Side-chain substitutions in a minibinder against a MarR family regulator

A tyrosine set among the leucines, glutamines and arginines of a helical stretch was the most distinctive residue of the site examined here. It belonged to the target, a bacterial MarR family EPS-associated transcriptional regulator. All structures and binding outcomes described below were computed, and none was measured.

Target sequence: MLFDDGLQCGLFRLLQSDPMVSQRDLAKALGISLGKVNYCLKAFVDRGWVRPMQNNGTRRGYAYTITPDGMEAKERVSIRFLQRRVRQYQALQKEIEALRQETQERPLRIE

Starting binder sequence: EEEEEEEEDNLSISELRDILLDFKETLIEMAKKVEDEEDKEMIYELLEDIEELIEIVEEEEEEEEE

The 66-residue binder had two helices and glutamate-rich ends, and initially could not be placed reliably on the target. Each mutant was made from and compared with the parent, meaning the best design up to that point.

With Glu6Gln and Glu8Arg, the binder's affinity was estimated to be close to that of the parent, which was retained. Both substitutions made the N-terminal loop less negative, but neither design had a dependable binding mode from which to read contacts.

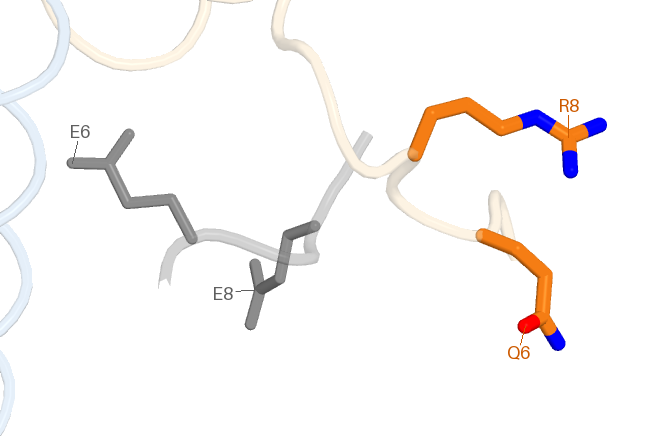
Glu6Gln and Glu8Arg with the parent overlaid on the mutant, old side chains in gray and new in orange, and no target residue (otherwise blue) near enough to appear. Only one of the repeated predictions is pictured each time, with dashes for its possible hydrogen bonds; the text follows the consensus of the predictions, so the two can differ.

When the binder carried Phe23Tyr and Met30Tyr, its complex was predicted to form about as readily as the parent's. Placing hydroxyl-bearing rings on the first helix left the binding mode unresolved, and the pair was not kept.

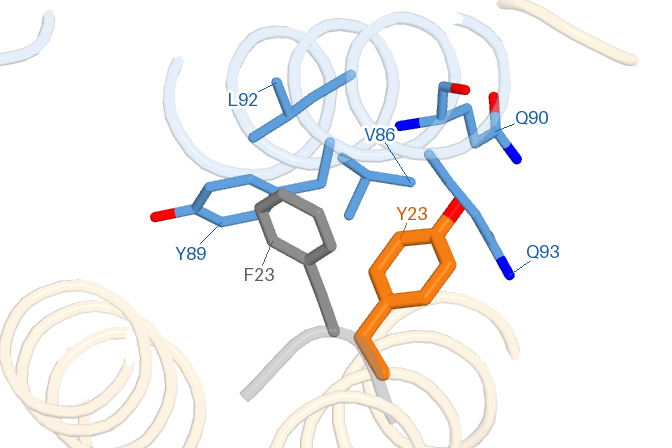
Phe23Tyr with target Val86, Tyr89, Gln90, Leu92 and Gln93.

Leu46Lys and Leu53Phe together seemed to hurt predicted binding. One leucine of the second helix became charged and the other aromatic. Either could have disturbed hydrophobic packing, but no reliable contacts were available to explain the result.

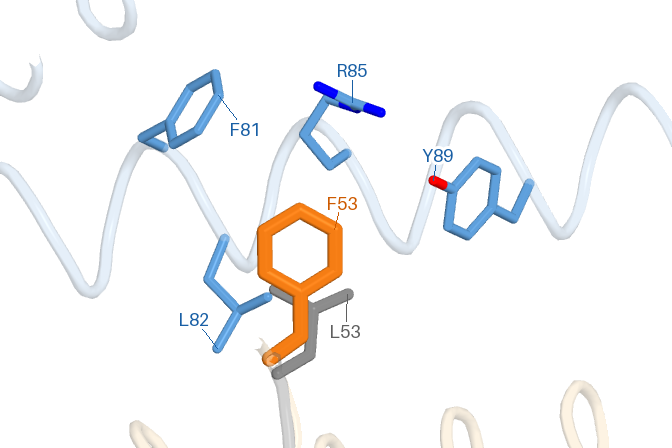
Leu53Phe, parent overlaid on mutant, with target Phe81, Leu82, Arg85 and Tyr89.

The mutant combining Glu8Asp and Ile56Trp was modelled as engaging the target less strongly than the parent did. It had a shorter acid in the loop and a much bulkier residue on the second helix. With its placement uncertain, the cause remained open.

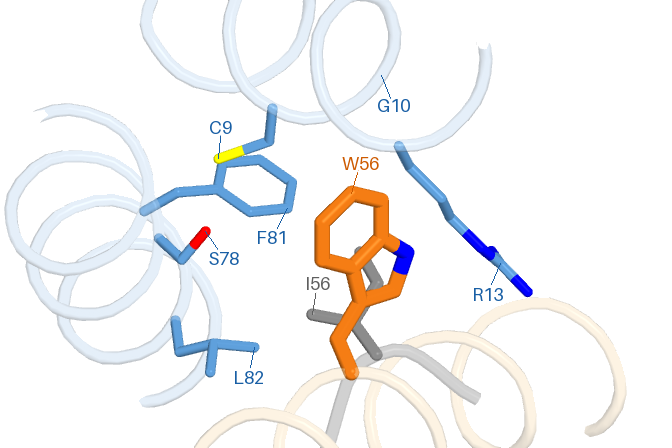
Ile56Trp with target Cys9, Arg13, Ser78, Phe81 and Leu82.

Leu53Trp alone was predicted to give a poorer binder than the parent. Contacts again offered no explanation, although this result and the earlier phenylalanine mutant suggested that aromatic bulk was unwelcome at this second-helix position.

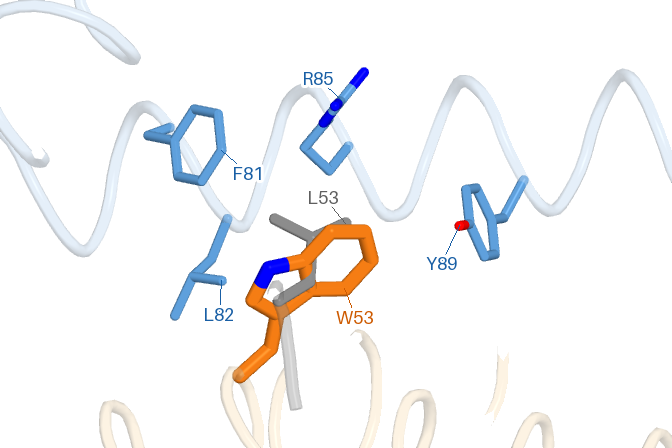
Leu53Trp with target Phe81, Leu82, Arg85 and Tyr89.

As for Glu4Trp and Glu60Val, the pair helped computed binding, and this mutant became the parent. The binder now adopted a defined position, with Val60 on its second helix resting against target Ile79, while Trp4 in the loop made no persistent contact. Exchanging an acid for a nonpolar group beside an isoleucine was the more plausible source of the gain, though neither substitution was tested alone.

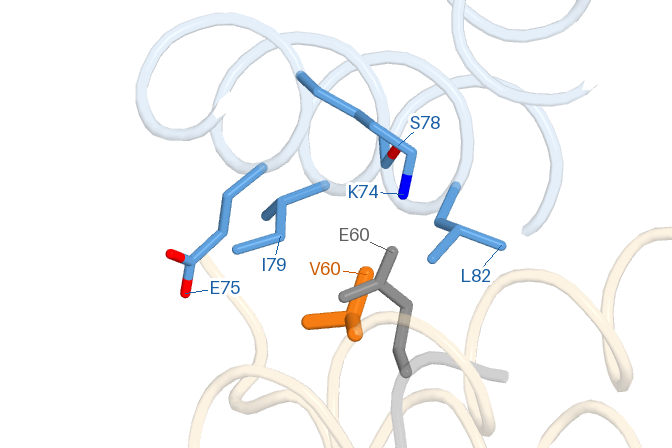
Glu60Val with target Lys74, Glu75, Ser78, Ile79 and Leu82.

The affinity of the Asp9Gln and Ile56Asn mutant was estimated to be far lower than the parent's. The backbone of loop residue Asp9 had hydrogen-bonded to target Arg87, and Ile56 had nestled among target Cys9, Arg13, Phe81 and Leu82. The defined binding mode vanished, perhaps because a polar amide was poorly suited to that largely hydrophobic patch.

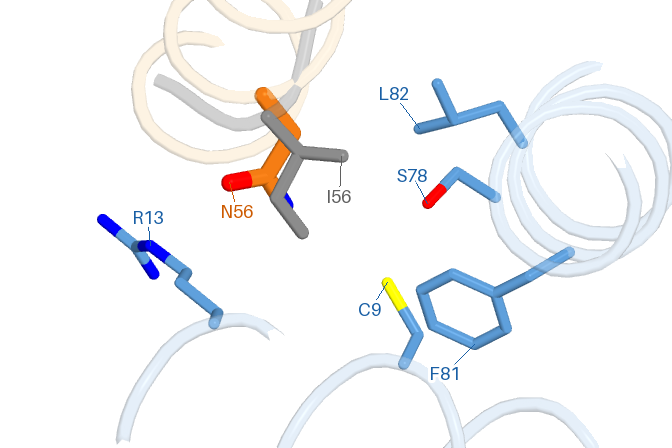
Ile56Asn with target Cys9, Arg13, Ser78, Phe81 and Leu82.

With Glu6Gln and Asp22Gln, the complex was expected to form about as readily as before, so the parent stood. Binder position 6 had no lasting contact in either form, and position 22 on the first helix went from none to grazing target Gln93. Neither charge appeared important.

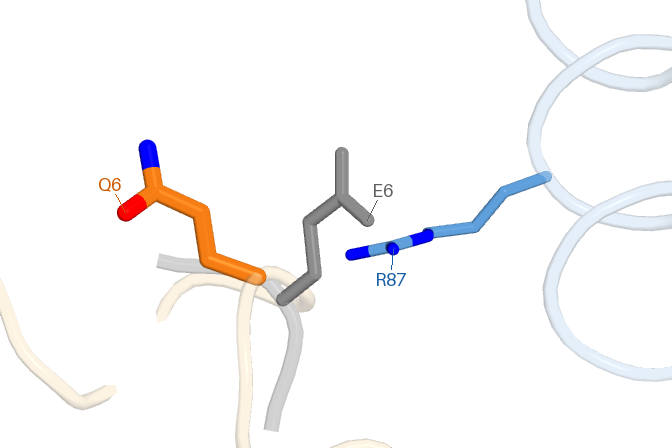
Glu6Gln with target Arg87.

Leu53Ile and Ile56Leu seemed to hurt modelled binding severely. Leu53 had lain against target Phe81, Leu82, Arg85 and Tyr89, adjoining the patch occupied by Ile56, and the mutant could no longer be placed with confidence. Since the swap preserved size and hydrophobicity, side-chain branching probably mattered at one or both positions.

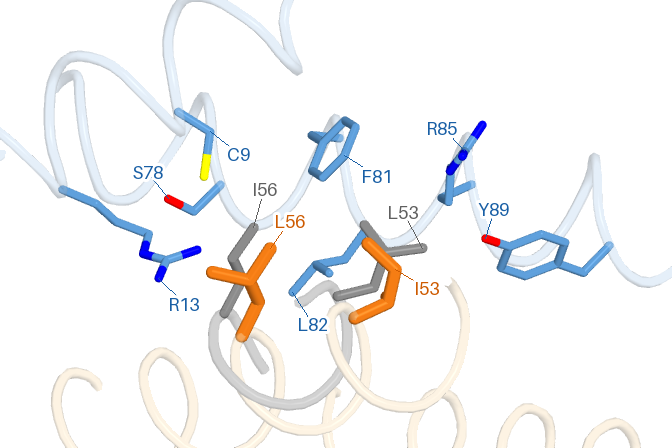
Leu53Ile and Ile56Leu with target Cys9, Arg13, Phe81, Leu82, Arg85 and Tyr89.

The Glu52Lys and Val60Thr mutant was predicted to engage the target less strongly than the parent did. Glu52 on the second helix had formed a salt bridge with target Arg13, whereas lysine found no steady partner. Thr60 only brushed target Glu75, Ser78 and Ile79, where valine had packed against the isoleucine. Either loss could have contributed.

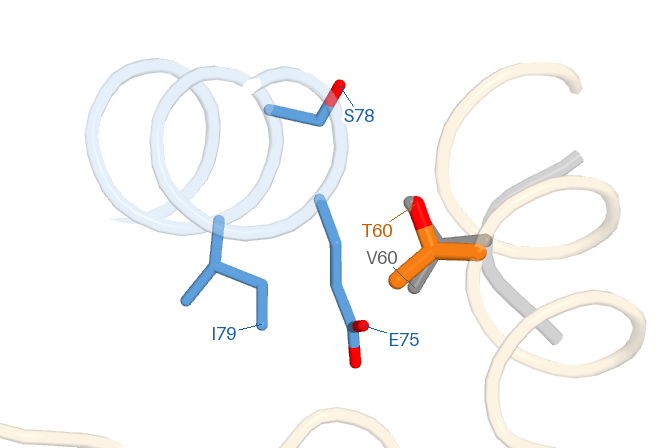
Val60Thr with target Glu75, Ser78 and Ile79.

Leu16Ala and Phe23Val gave a predicted better binder, which became the parent. On the first helix, Leu16 had contacted target Leu82, Gln83 and Val86, while alanine scarcely reached Val86. Val23 kept the phenylalanine's contacts with target Tyr89 and Gln93 but lost Gln90. Elsewhere, binder Leu11 gained packing against target Val86, and binder Thr26 came to rest on target Gln93 and hydrogen-bond to it. The smaller side chains may have let the helix settle more favorably, although their separate effects were unknown.

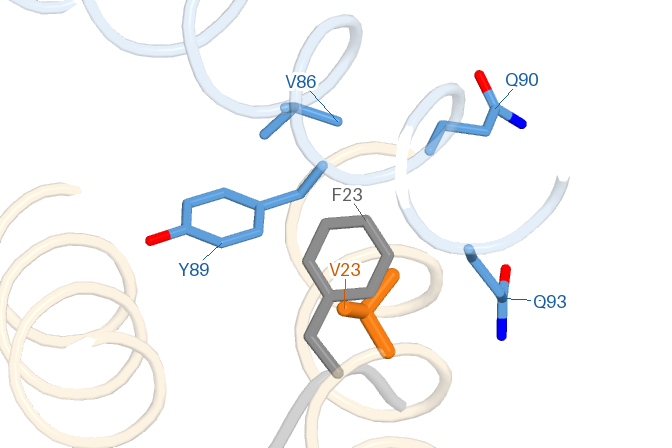
Phe23Val with target Val86, Tyr89, Gln90 and Gln93.

In the case of Val23Pro and Ile56Val, computed binding suffered greatly and no reliable complex remained. Proline, lacking a backbone amide hydrogen, may have distorted the helix facing target Tyr89 and Gln93. Valine may also have underfilled the space between target Cys9, Arg13, Phe81 and Leu82.

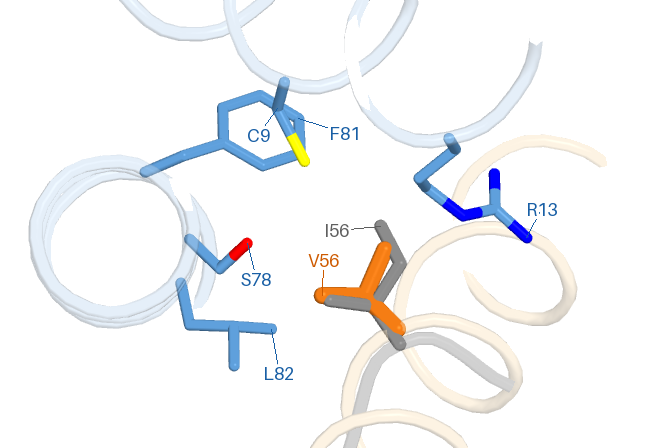
Ile56Val with target Cys9, Arg13, Ser78, Phe81 and Leu82.

The Asp49Asn mutant's affinity was estimated to be far below the parent's. Asp49, on the second helix, had made a salt bridge with target Arg85 and had both touched and hydrogen-bonded to target Tyr89. The similarly shaped but neutral asparagine left the binding mode undefined, implying that the carboxylate itself was needed.

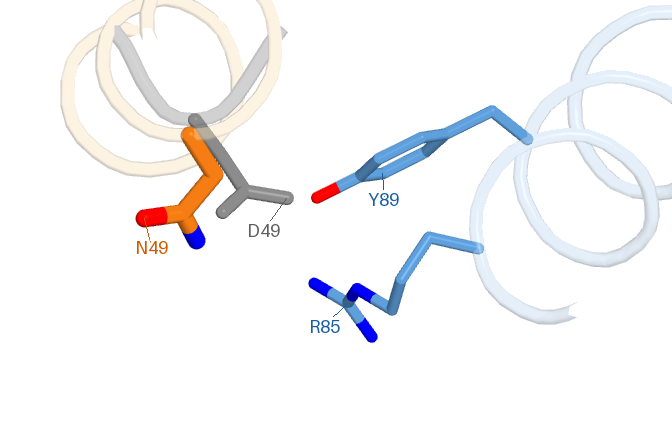
Asp49Asn with target Arg85 and Tyr89.

When the binder carried Ala16Trp and Ile43Phe, its complex was predicted to form much less readily, with no clear geometry. Ala16 had lightly touched target Val86, and Ile43 on the second helix had no stable target contact. Tryptophan may have crowded the interface, or phenylalanine may have disturbed the binder's own packing.

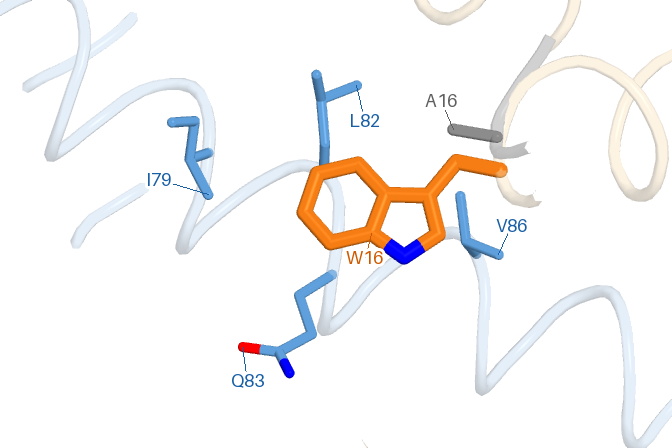
Ala16Trp with target Ile79, Leu82, Gln83 and Val86.

Glu59Arg seemed to hurt predicted binding greatly. Glu59, late in the second helix, had lain against target Arg13 and formed a salt bridge with it. Reversing the charge presumably turned attraction into repulsion, and the binder lost its defined position.

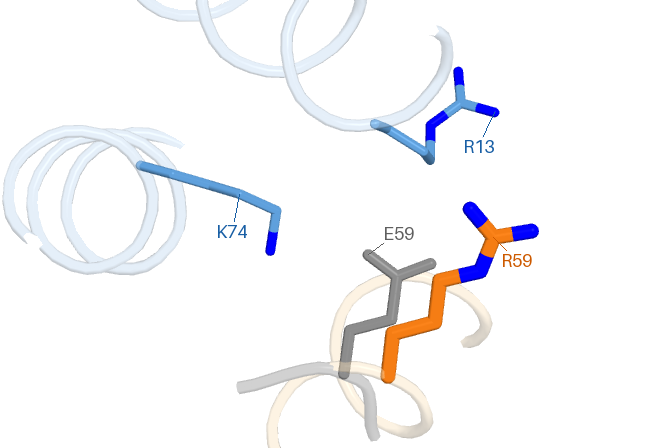
Glu59Arg with target Arg13 and Lys74.

The Leu46Ala and Glu59Ile mutant was modelled as engaging the target far less strongly than the parent did, and its placement was uncertain. Alanine shortened a side chain that had packed against target Tyr89, while isoleucine could not pair with the charge of target Arg13. The two effects could not be separated.

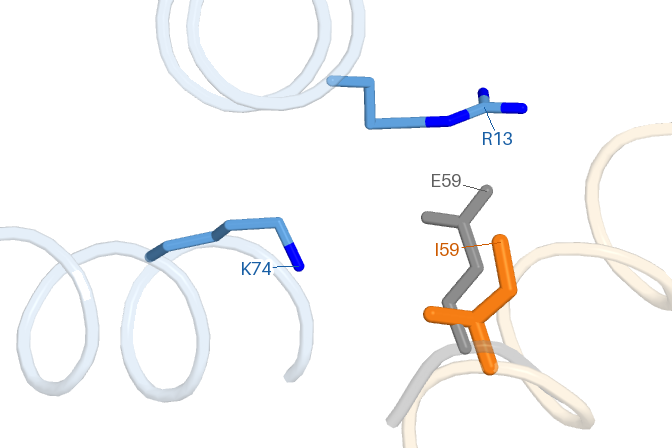
Glu59Ile with target Arg13 and Lys74.

Leu11Asn was predicted to make a much poorer binder than the parent. This loop leucine had leaned on target Val86 and Arg87 while its backbone hydrogen-bonded to target Gln83. The mutant had no settled binding mode, although asparagine offered the same backbone, suggesting that the nonpolar side chain had held the loop in place.

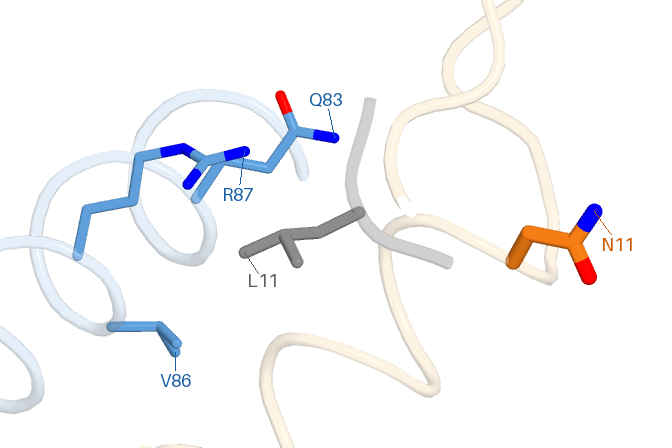
Leu11Asn, overlaid on the parent's position, with target Gln83, Val86 and Arg87.

As for Glu63Phe, it helped computed binding greatly and was kept. Near the end of the second helix, Glu63 had formed a salt bridge with target Lys74 but sat close to the like charge of target Glu75. Phenylalanine instead packed against target Met71, Glu72 and Glu75, and the backbone of binder Asp9 regained its hydrogen bond to target Arg87. Added packing and relief from repulsion apparently outweighed the lost salt bridge.

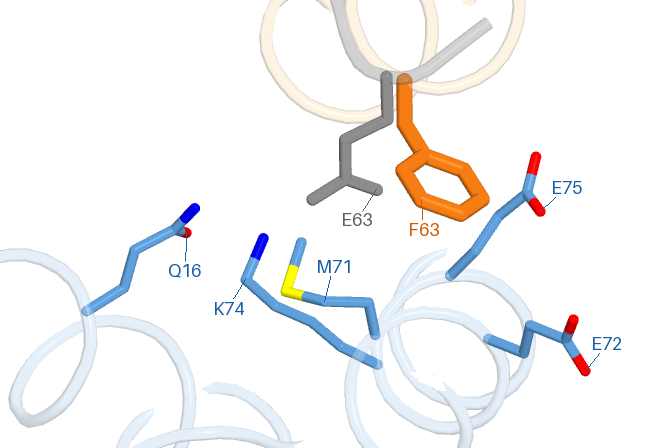
Glu63Phe with target Gln16, Met71, Glu72, Lys74 and Glu75.

The best design overall carried Glu4Trp, Leu16Ala, Phe23Val, Glu60Val and Glu63Phe. It was predicted to bind far better than the starting design, through a confidently modelled interface.

Final binder sequence: EEEWEEEEDNLSISEARDILLDVKETLIEMAKKVEDEEDKEMIYELLEDIEELIEIVEEVEEFEEE

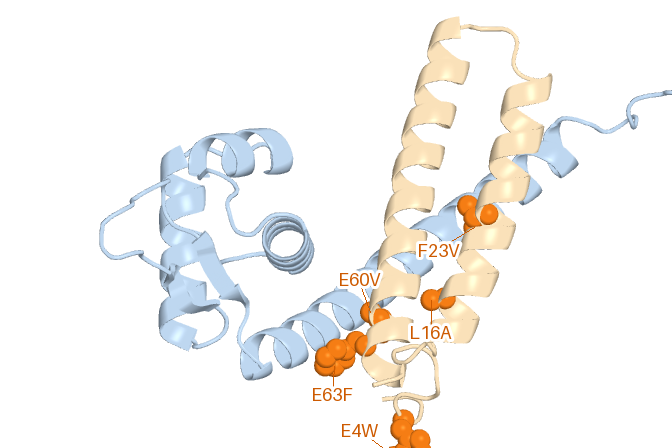
The final complex, with the target in pale blue, the binder in pale orange and side chains that differ from the start as orange spheres.

Taken together, the predictions favored a nonpolar stripe along the binder's second helix: Leu46 and Ile50 against target Tyr89, Leu53 and Ile56 against target Phe81 and Leu82, Val60 against target Ile79, and an aromatic ring at position 63 beside target Met71. They also favored flanking acids, with binder Asp49 paired to target Arg85, and binder Glu52 and Glu59 to target Arg13. Elsewhere, they preferred a hydrophobic loop anchor at binder position 11 and compact residues at 16 and 23, along the target surface running from Gln83 to Gln93. Single substitutions supported the choices at binder positions 11, 49, 53, 59 and 63, while the rest depended on paired substitutions or modelled contacts.

The predictions disfavored neutralizing binder Asp49, reversing the charges facing target Arg13, making position 11 polar, and leaving an acid at 63 beside target Glu75. Mutants that included tryptophan at 16 or proline at 23 also fared poorly. So did every mutant that altered Leu46, Leu53 or Ile56, even conservatively, suggesting that the modelled interface depended on side-chain shape as well as hydrophobicity.